Student: The target is palmitoyl-protein thioesterase ABHD10 from Pseudomonadota: MPDLECPFEFPTPEGRSLRGLLIPPPTSNAPLLVFLSGFRSVHSGYKASAIAAWAAQNGCGCLRFDHLGHGISDGPFEAFRIGRGIEEAAAAIASVLQPGQALVLVGSSMGGWMGLEIARRRLLPVAGLLLIAPATEFIARRLGGALRARNRLSQDAGPCRHARPL

The starting binder is a nanobody, numbered sequentially: DVQLQESGGGLVQAGGSLRLSCAASGSIDSLIQVGWWRQAPGKEREFVARIVMNRPPTLADSVKGRFTISIDSAENTLALQMNRLKPEDTAVYYCFALGDYDYWGQGTQVTVSS

Modelled complex:
């Protein structure tokens, strides 16, 4: 795992906490990648760990955390509600995002839908959205240019962009 | 689209108080984050205080115990109460809101004389 990760904790209004790991972006120009886990998945899974490792190697920040009722976060599993989950995720991301910093959401399954809702509802300045489904390679090919652009950023380009999505 | 307008800046002697206000064109209560940042001459813009939706305020260490941030929902304004001001607090103060963009006000000058 990247040596740059530190514990992340963010309280809900009800006194429960979301917990996970944060690689702070090294500069204000470096983007923040956020991994949004699927239903019954945790921040320490293979996909989340791979995204965090990529971010560390490429000078990006990375936030990964467990939804309420999942993994190391507070609350019973039965208390998780996706609508509340979207709002809690957006608030957690806002707590670490710096002004002007590019935000890229990486969502797996349910986490992909949550990322789409954050963007659709205009809750955060989402610069990019990468979707990972159970058939990850299939989804990547269907999403075409957006996913290819992300992969090519690791090989071809310098700092990430400040463009607003939509 | 959120437009932000600061007011309440001015000249004050060290130890004095000022209250900054920020009027917003849209509902402040619907924004994920609102806050205050400042920029002193020759320095980078720095964090002062913020409110992330439904959470207690967060303040920079340099202003804890002296500044208070609050939302007035009835007036749809964000306020920064600044007490026990020091010359080091001299800066342009900017209202900030986080939504689908970073929204900034034009800034208001605060000058603290010794």
């Amino acid at each position: 795992m990247p040596d740059l990760e530190c514990p992340f904790e963010f309280p809900t209004p009800e006194g429960r906490s979301l917990r996970g790991l944060l690689i702070p972006p090294p500069t204000s120009n470096a983007p923040l990648l956020v991994f949004l886990s699927g239903f019954r998945s945790v921040h320490s899974g293979y996909k989340a760990s791979a995204i965090a490792a990529w971010a560390a190697q490429n000078g990006c920040g990375c936030l990964r955390f467990d939804h309420l009722g999942h993994g190391i976060s507070d609350g019973p599993f039965e208390a998780f509600r996706i609508g509340r989950g979207i709002e809690e995720a957006a608030a957690a991301i806002a707590s670490v995002l710096q002004p002007g910093q590019a935000l890229v959401l990486v969502g797996s399954s349910m986490g992909g839908w949550m990322g789409l809702e954050i963007a659709r509802r205009r809750l955060l300045p989402v610069a990019g959205l990468l979707l990972i489904a159970p058939a990850t390679e299939f989804i990547a090919r269907r999403l075409g240019g957006a996913l290819r652009a992300r992969n090519r950023l690791s090989q071809d380009a310098g700092p990430c962009r400040h463009a607003r999505p939509l | 689209d959120v437009q932000l307008q600061e007011s309440g800046g001015g000249l004050v002697q060290a130890g004095g108080s000022l209250r900054l206000s920020c009027a917003a064109s849209g509902s402040i209560d619907s924004l994920i984050q609102v806050g205050w940042w400042r920029q002193a001459p020759g320095k980078e813009r720095e964090f002062v205080a913020r409110i992330v939706m439904n959470r207690p305020p967060t303040l920079a260490d340099s202003v804890k115990g002296r500044f208070t941030i609050s939302i007035d929902s009835a007036e749809n304004t964000l306020a920064l109460q600044m007490n026990r001001l020091k010359p080091e607090d001299t800066a342009v103060y900017y209202c900030f809101a986080l939504g689908d963009y970073d929204y900034w006000g034009q800034g208001t000058q605060v000058t603290v004389s010794s």

How does it sit?

Tutor: Its CDR1 and CDR2 meet the target's helix from Ala90 to Ser95, and CDR2 also covers Phe10 to Pro13. CDR3 lies against loops around the target's Pro99 and Arg122 to Pro125, with framework Trp37 and Trp104 also on Pro99. Every structure and binding outcome here is computed, not measured.

Student: The first design has tryptophan in place of Arg55 and tyrosine in place of Asp102. Arg55 covers the target's Phe10 to Pro13, hydrogen-bonding to Pro11's backbone; Asp102 engages its Pro99, Gly100 and Arg164. Is this a worse binder?

Tutor: Yes, it is predicted to bind far worse. Both rings find extra contacts, but the Pro11 bond and Arg164 salt bridge disappear, which may outweigh them.

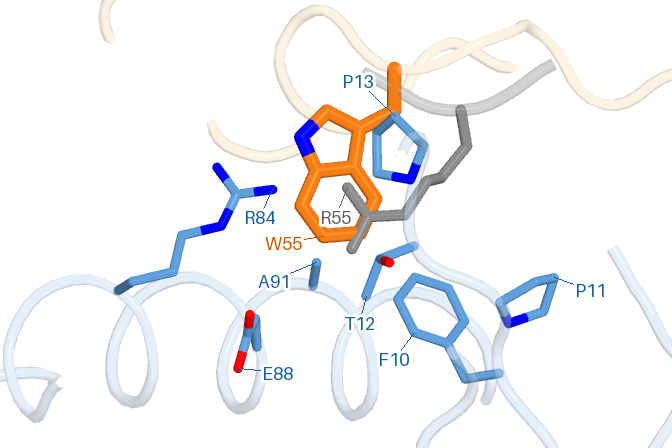
Tryptophan in place of Arg55 near Phe10 to Pro13, with the old side chain gray, the new orange and target residues blue. Only one of the repeated predictions is pictured each time, with dashes for its possible hydrogen bonds; the text follows the consensus of the predictions, so the two can differ.

Student: Take serine in place of Gln33, which bonds to the target's Ala94 backbone, and valine in place of Arg55. Should I expect binding to stay intact or change?

Tutor: Expect a change for the worse. Serine hardly reaches Ala94 and valine keeps only Phe10, so both may be too short.

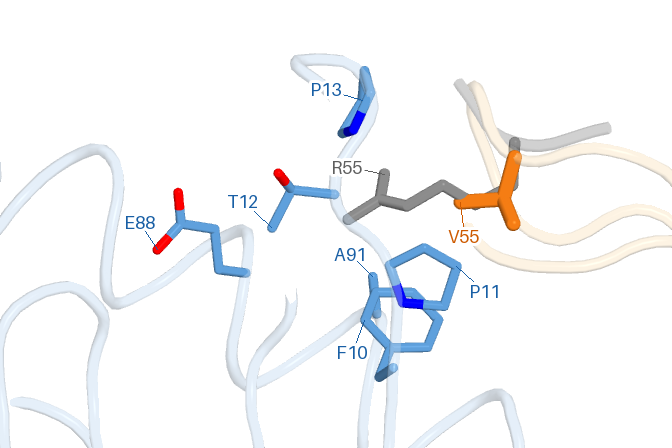
Valine in place of Arg55, beside the target's Phe10 to Pro13.

Student: With valine in place of Asn54, on the target's Pro13, and tyrosine in place of Gly99, which grazes its Arg122 to Pro125, is binding more or less avid?

Tutor: Far less avid, the prediction says. Valine keeps Pro13 and tyrosine meets Arg122, but the binder's Asp100 loses its backbone bond to Arg122. Perhaps the ring displaces CDR3.

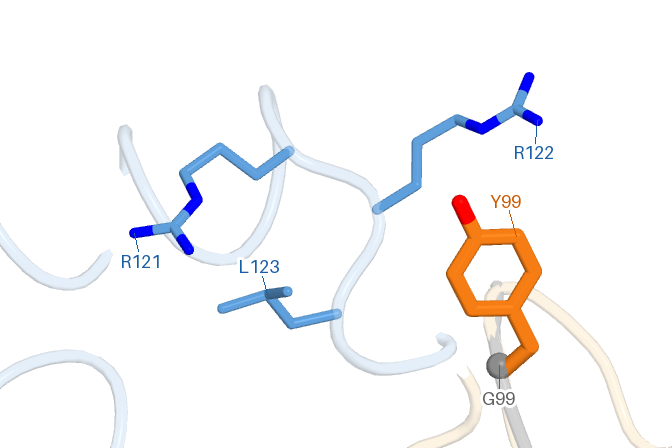
Tyrosine in place of Gly99, near the target's Arg121 to Leu123.

Student: Next come methionine in place of Ile32, valine in place of Arg50, leucine in place of Phe96 and threonine in place of Asp102. Ile32 rests on the target's Ala90, Ala91 and Ala94, Arg50 bonds to Ser95's backbone, and the others touch Pro99. Does binding suffer?

Tutor: Yes, severely in the prediction. No reliable pose emerges, so contacts cannot tell us which mutation matters.

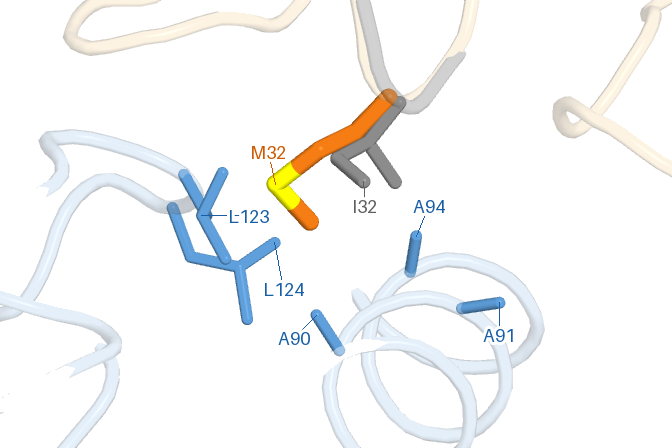
Methionine in place of Ile32, overlaid on the earlier pose near the target's Ala90, Ala91 and Ala94.

Student: Consider tyrosine in place of Arg55, phenylalanine in place of Pro56, alanine in place of Asp100 and aspartate in place of Tyr101. Pro56 has no steady contact, Asp100 salt-bridges the target's Arg122, and Tyr101 grazes Pro125. Intact or changed?

Tutor: Changed for the better, by prediction, so this becomes the working design. Tyr55 preserves arginine's contacts, including the Pro11 bond, and Phe56 adds packing on Phe10 and Pro11. Ala100 gives up the salt bridge but keeps the backbone bond. Rings plausibly suit that phenylalanine and proline surface, though no mutation is isolated.

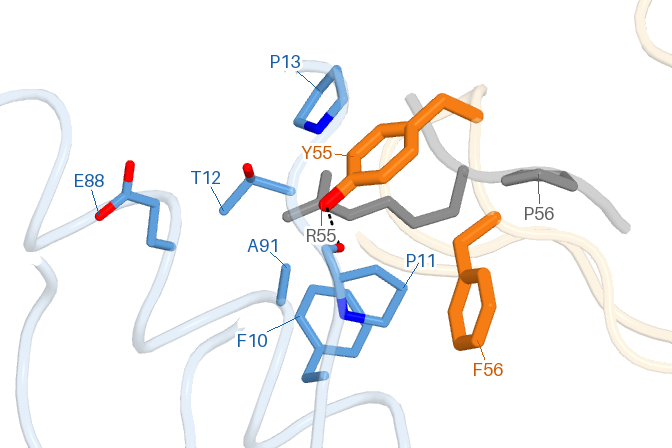
Tyrosine in place of Arg55 and phenylalanine in place of Pro56, by the target's Phe10 to Pro13.

Student: What about histidine in place of Ile32, valine in place of Ala100 and glutamate in place of Asp102? The old residues touch the target's helix, Arg122 and Pro99, respectively. More or less avid?

Tutor: Much less avid, as modelled. Glu102 keeps its contacts, but Val100 loses the backbone bond, and His32 trades Ala91 and Ala94 for Leu123 and Leu124. A polar ring may fit those alanines poorly.

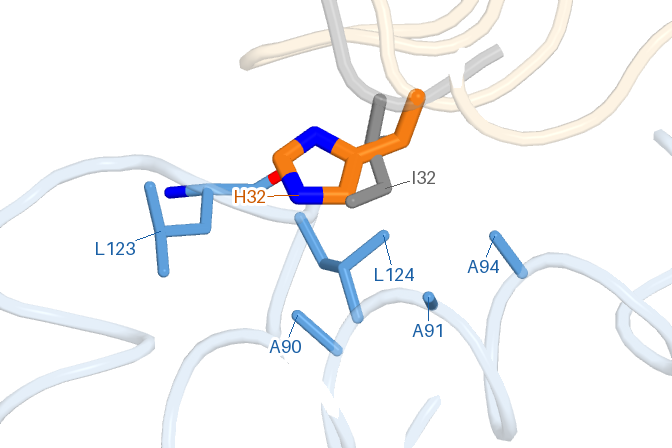
Histidine in place of Ile32, among the target's Ala90, Ala94 and Leu123.

Student: Now asparagine in place of Arg50, glycine in place of Phe56, alanine in place of Gly99 and isoleucine in place of Asp102. Gly99 makes little contact; the others hold the target's Ser95, Phe10 and Gly100. Is it worse?

Tutor: Yes, predicted binding is far worse, with no dependable pose. Removing several anchors together could explain it.

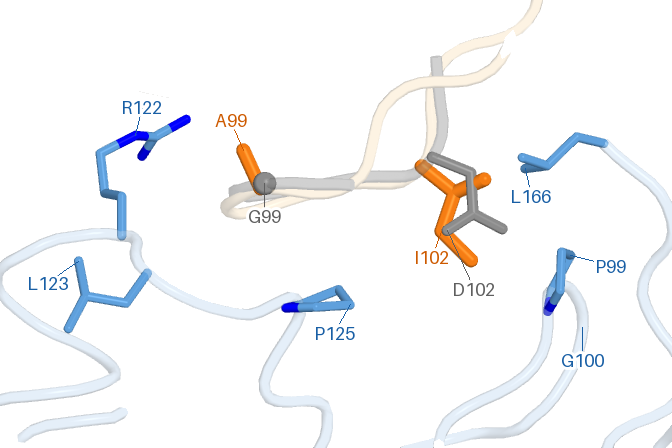
Isoleucine in place of Asp102 and alanine in place of Gly99, near the target's Pro99, Gly100 and Arg122.

Student: Suppose we put valine in place of Tyr55, glutamine in place of Leu98 and methionine in place of Asp101. Tyr55 spans the target's Phe10 to Pro13, Leu98 touches Ala94, Leu124 and Pro125, and Asp101 brushes Pro125. Is binding preserved?

Tutor: No, it is expected to weaken. Val55 keeps only Pro13, Gln98 loses Ala94, and Met101 adds nothing. Reduced nonpolar packing is a likely cause.

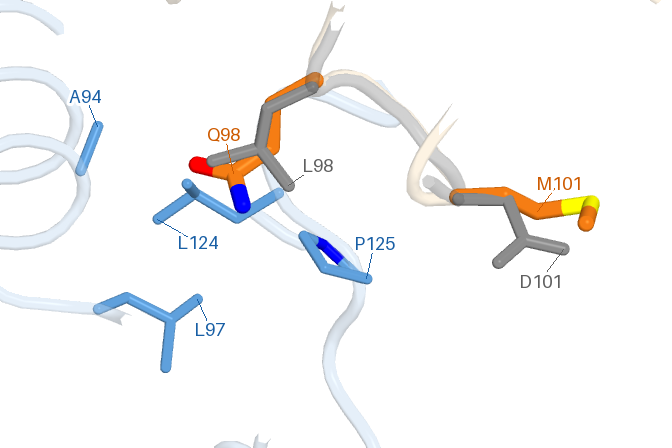
Glutamine in place of Leu98 and methionine in place of Asp101, near the target's Ala94, Leu124 and Pro125.

Student: Another has alanine in place of Val52, tryptophan in place of Tyr55, serine in place of Phe56 and tryptophan in place of Phe96. The first three share the target's Phe10, Val52 also touches its helix, and Phe96 sits on Pro99. More or less avid?

Tutor: Less avid in the model, and the pose shifts. Trp55 packs broadly but lacks the Pro11 bond, Ala52 and Ser56 lose steady contact, and Trp96 scarcely meets Pro99. One larger ring apparently cannot make up for that.

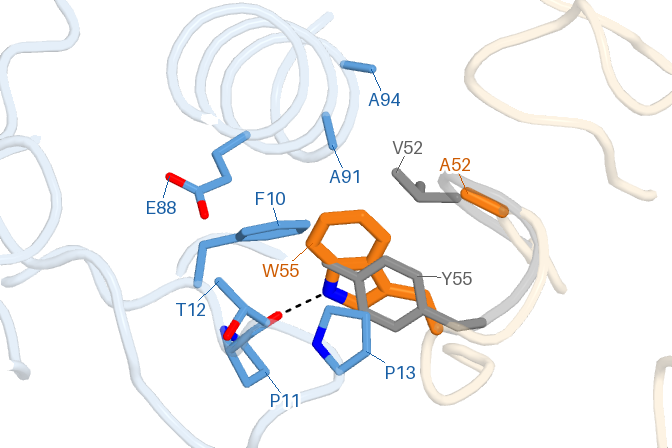
Tryptophan in place of Tyr55 and alanine in place of Val52, near the target's Phe10 and Ala91.

Student: Is the binder worse with tryptophan in place of Ile32, on the target's helix, and glycine in place of Ala100, on its Arg122?

Tutor: Yes, far worse by prediction. Trp32 reaches Glu87, Leu123 and Leu124 but leaves Ala94, while Gly100 loses its hold on Arg122. Bulk at 32 or flexibility at 100 could be responsible.

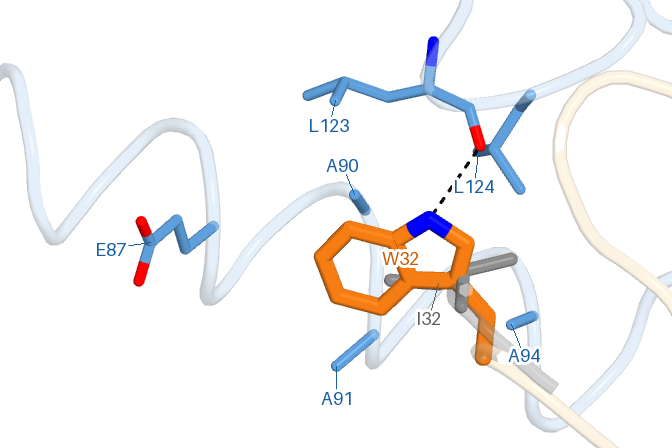
Tryptophan in place of Ile32, near the target's Glu87, Ala94 and Leu123.

Student: Then take alanine in place of Met53, arginine in place of Leu98, and asparagine in place of both Asp101 and Asp102. Met53 touches the target's Ala91, Leu98 its nonpolar patch, Asp101 grazes Pro125, and Asp102 bonds to Gly100. Intact or changed?

Tutor: Changed greatly for the worse, as computed. Arg98 bonds to the backbone of Ala94, Leu97 and Gln98, but Asn102 lets go of Gly100, and the binder's Gln33 and Tyr55 lose their hydrogen bonds. A charge in that patch may unsettle the whole fit.

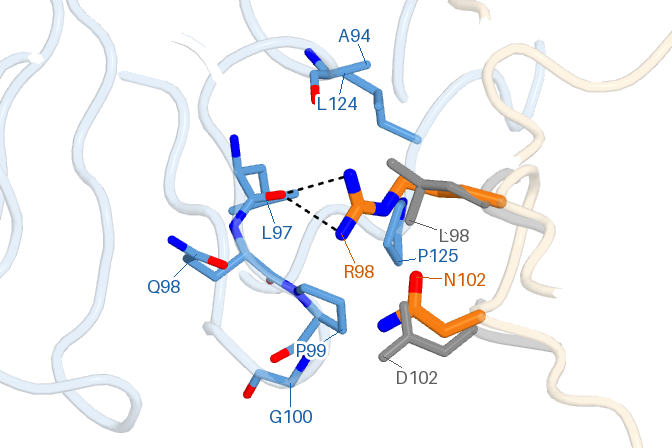
Arginine in place of Leu98 and asparagine in place of Asp102, by the target's Leu97 to Gly100.

Student: How avid is a design with asparagine in place of Met53, on the target's Ala91, and isoleucine in place of Asp101, beside its Pro125?

Tutor: About equally avid, in the prediction, so the working design stays. The contacts are unchanged, suggesting tolerant positions.

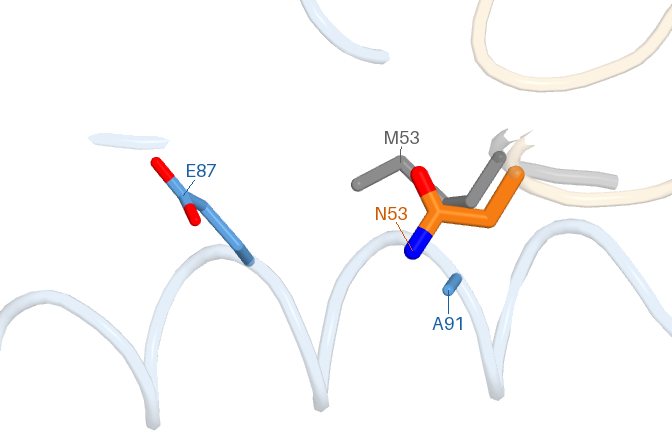
Asparagine in place of Met53, near the target's Glu87 and Ala91.

Student: Try lysine in place of Pro57, which lacks steady contact, and methionine in place of Leu98, on the target's Ala94, Leu124 and Pro125. Is that worse?

Tutor: No, it is predicted to bind better, and both mutations join the working design. Met98 exchanges Leu124 for Leu97, while Lys57 makes no steady contact. A flexible nonpolar chain may fit better, though losing proline could also alter CDR2.

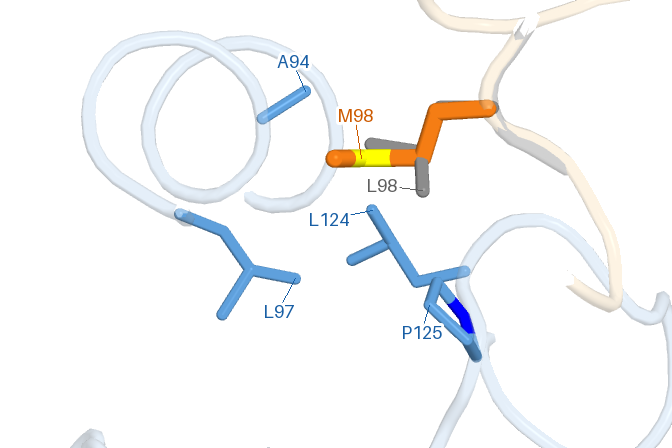
Methionine in place of Leu98, among the target's Ala94, Leu97, Leu124 and Pro125.

Student: Now isoleucine in place of Val52, valine in place of Phe96 and aspartate in place of Gly99. Val52 touches the target's Phe10 and helix, Phe96 its Pro99, and Gly99 very little. Does binding change?

Tutor: Modelled binding worsens, despite a new salt bridge from the binder's Asp101 to Arg122. Val96 keeps Pro99 and Asp99 adds nothing, but Ile52 loses Phe10, and the binder's Gln33 and Met98 lose contacts with Ala94. Position 52 may be sensitive to shape.

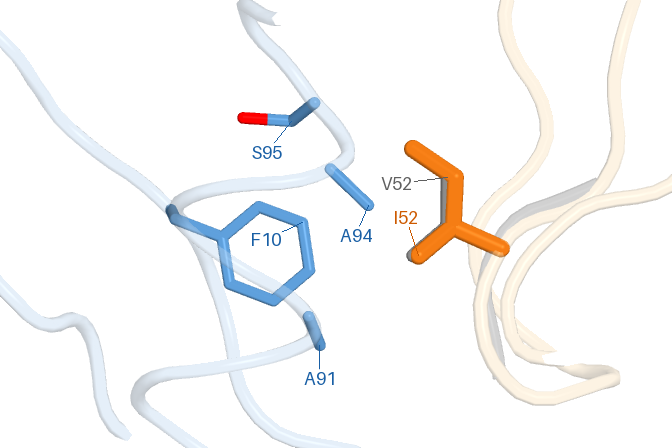
Isoleucine in place of Val52, near the target's Phe10, Ala91 and Ser95.

Student: Consider leucine in place of Asp29, asparagine in place of Gly99, and serine in place of both Ala100 and Asp101. Only Ala100 has a firm contact, with the target's Arg122. More or less avid?

Tutor: Predicted to be about equal, so nothing carries forward. Ser100 makes the backbone bond to Arg122, perhaps offsetting small packing losses on the helix; the others stay peripheral.

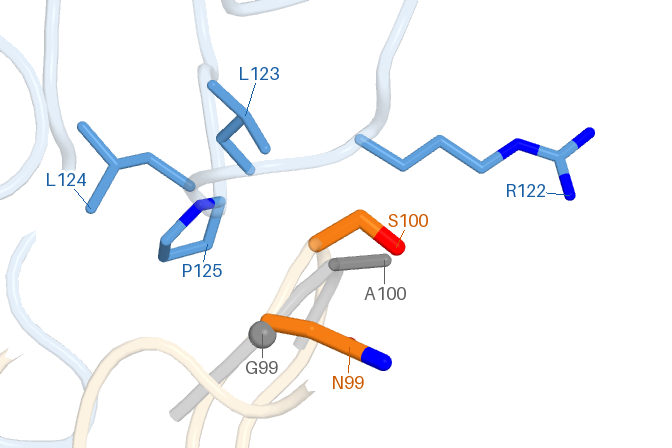
Serine in place of Ala100 and asparagine in place of Gly99, by the target's Arg122 to Pro125.

Student: What of leucine in place of Gln33, alanine in place of Met53 and asparagine in place of Gly99? Gln33 bonds to the target's Ala94, Met53 touches Ala91, and Gly99 skims Arg122. Is it worse?

Tutor: No, predicted binding improves, and all three are kept. The new side chains hardly touch the target. The binder's Asp101 gains a salt bridge to Arg122, but that also appeared in a weaker design, so contacts leave the gain largely unexplained.

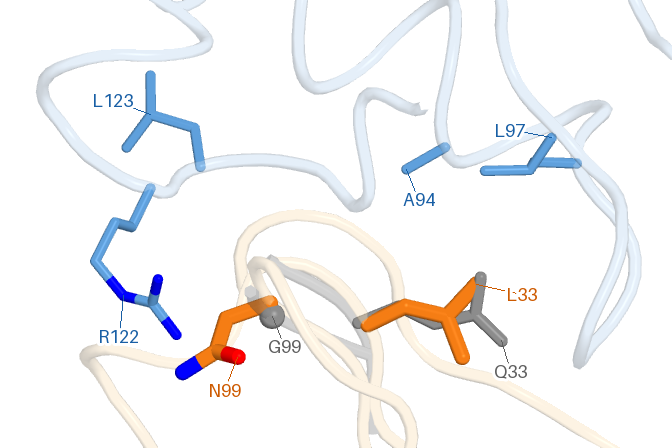
Asparagine in place of Gly99 and leucine in place of Gln33, near the target's Ala94 and Arg122.

Student: Which design is best overall?

Tutor: That last one, with a confident modelled interface and far better predicted binding than the start: DVQLQESGGGLVQAGGSLRLSCAASGSIDSLILVGWWRQAPGKEREFVARIVANYFKTLADSVKGRFTISIDSAENTLALQMNRLKPEDTAVYYCFAMNADDYWGQGTQVTVSS

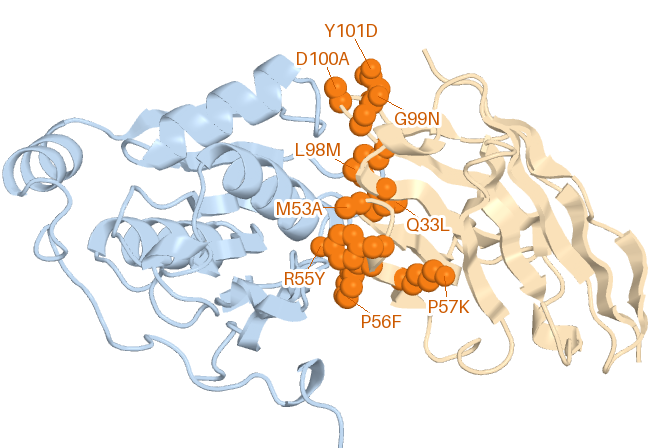
The final complex, with the target pale blue, the binder pale orange and side chains differing from the start as orange spheres.

Student: So what does this target want?

Tutor: The predictions favor aromatic Tyr55 and Phe56 over the target's Phe10 to Pro13, with the Pro11 backbone bond kept. Against its helix, they favor compact, nonpolar Ile32 and Val52, plus Arg50 bonding to Ser95. They favor Trp37, Phe96 and Trp104 around its Pro99, nonpolar methionine at 98, a small residue such as alanine or serine at 100 to keep the Arg122 backbone bond, and Asp102 bonding to Gly100. Binder positions 53 and 101 look tolerant.

Since mutations came in groups, the cautions are inferences: avoid rings at 32, valine or tryptophan at 55, polar residues at 98, tyrosine at 99, glycine or valine at 100, and replacing Arg50 or Asp102.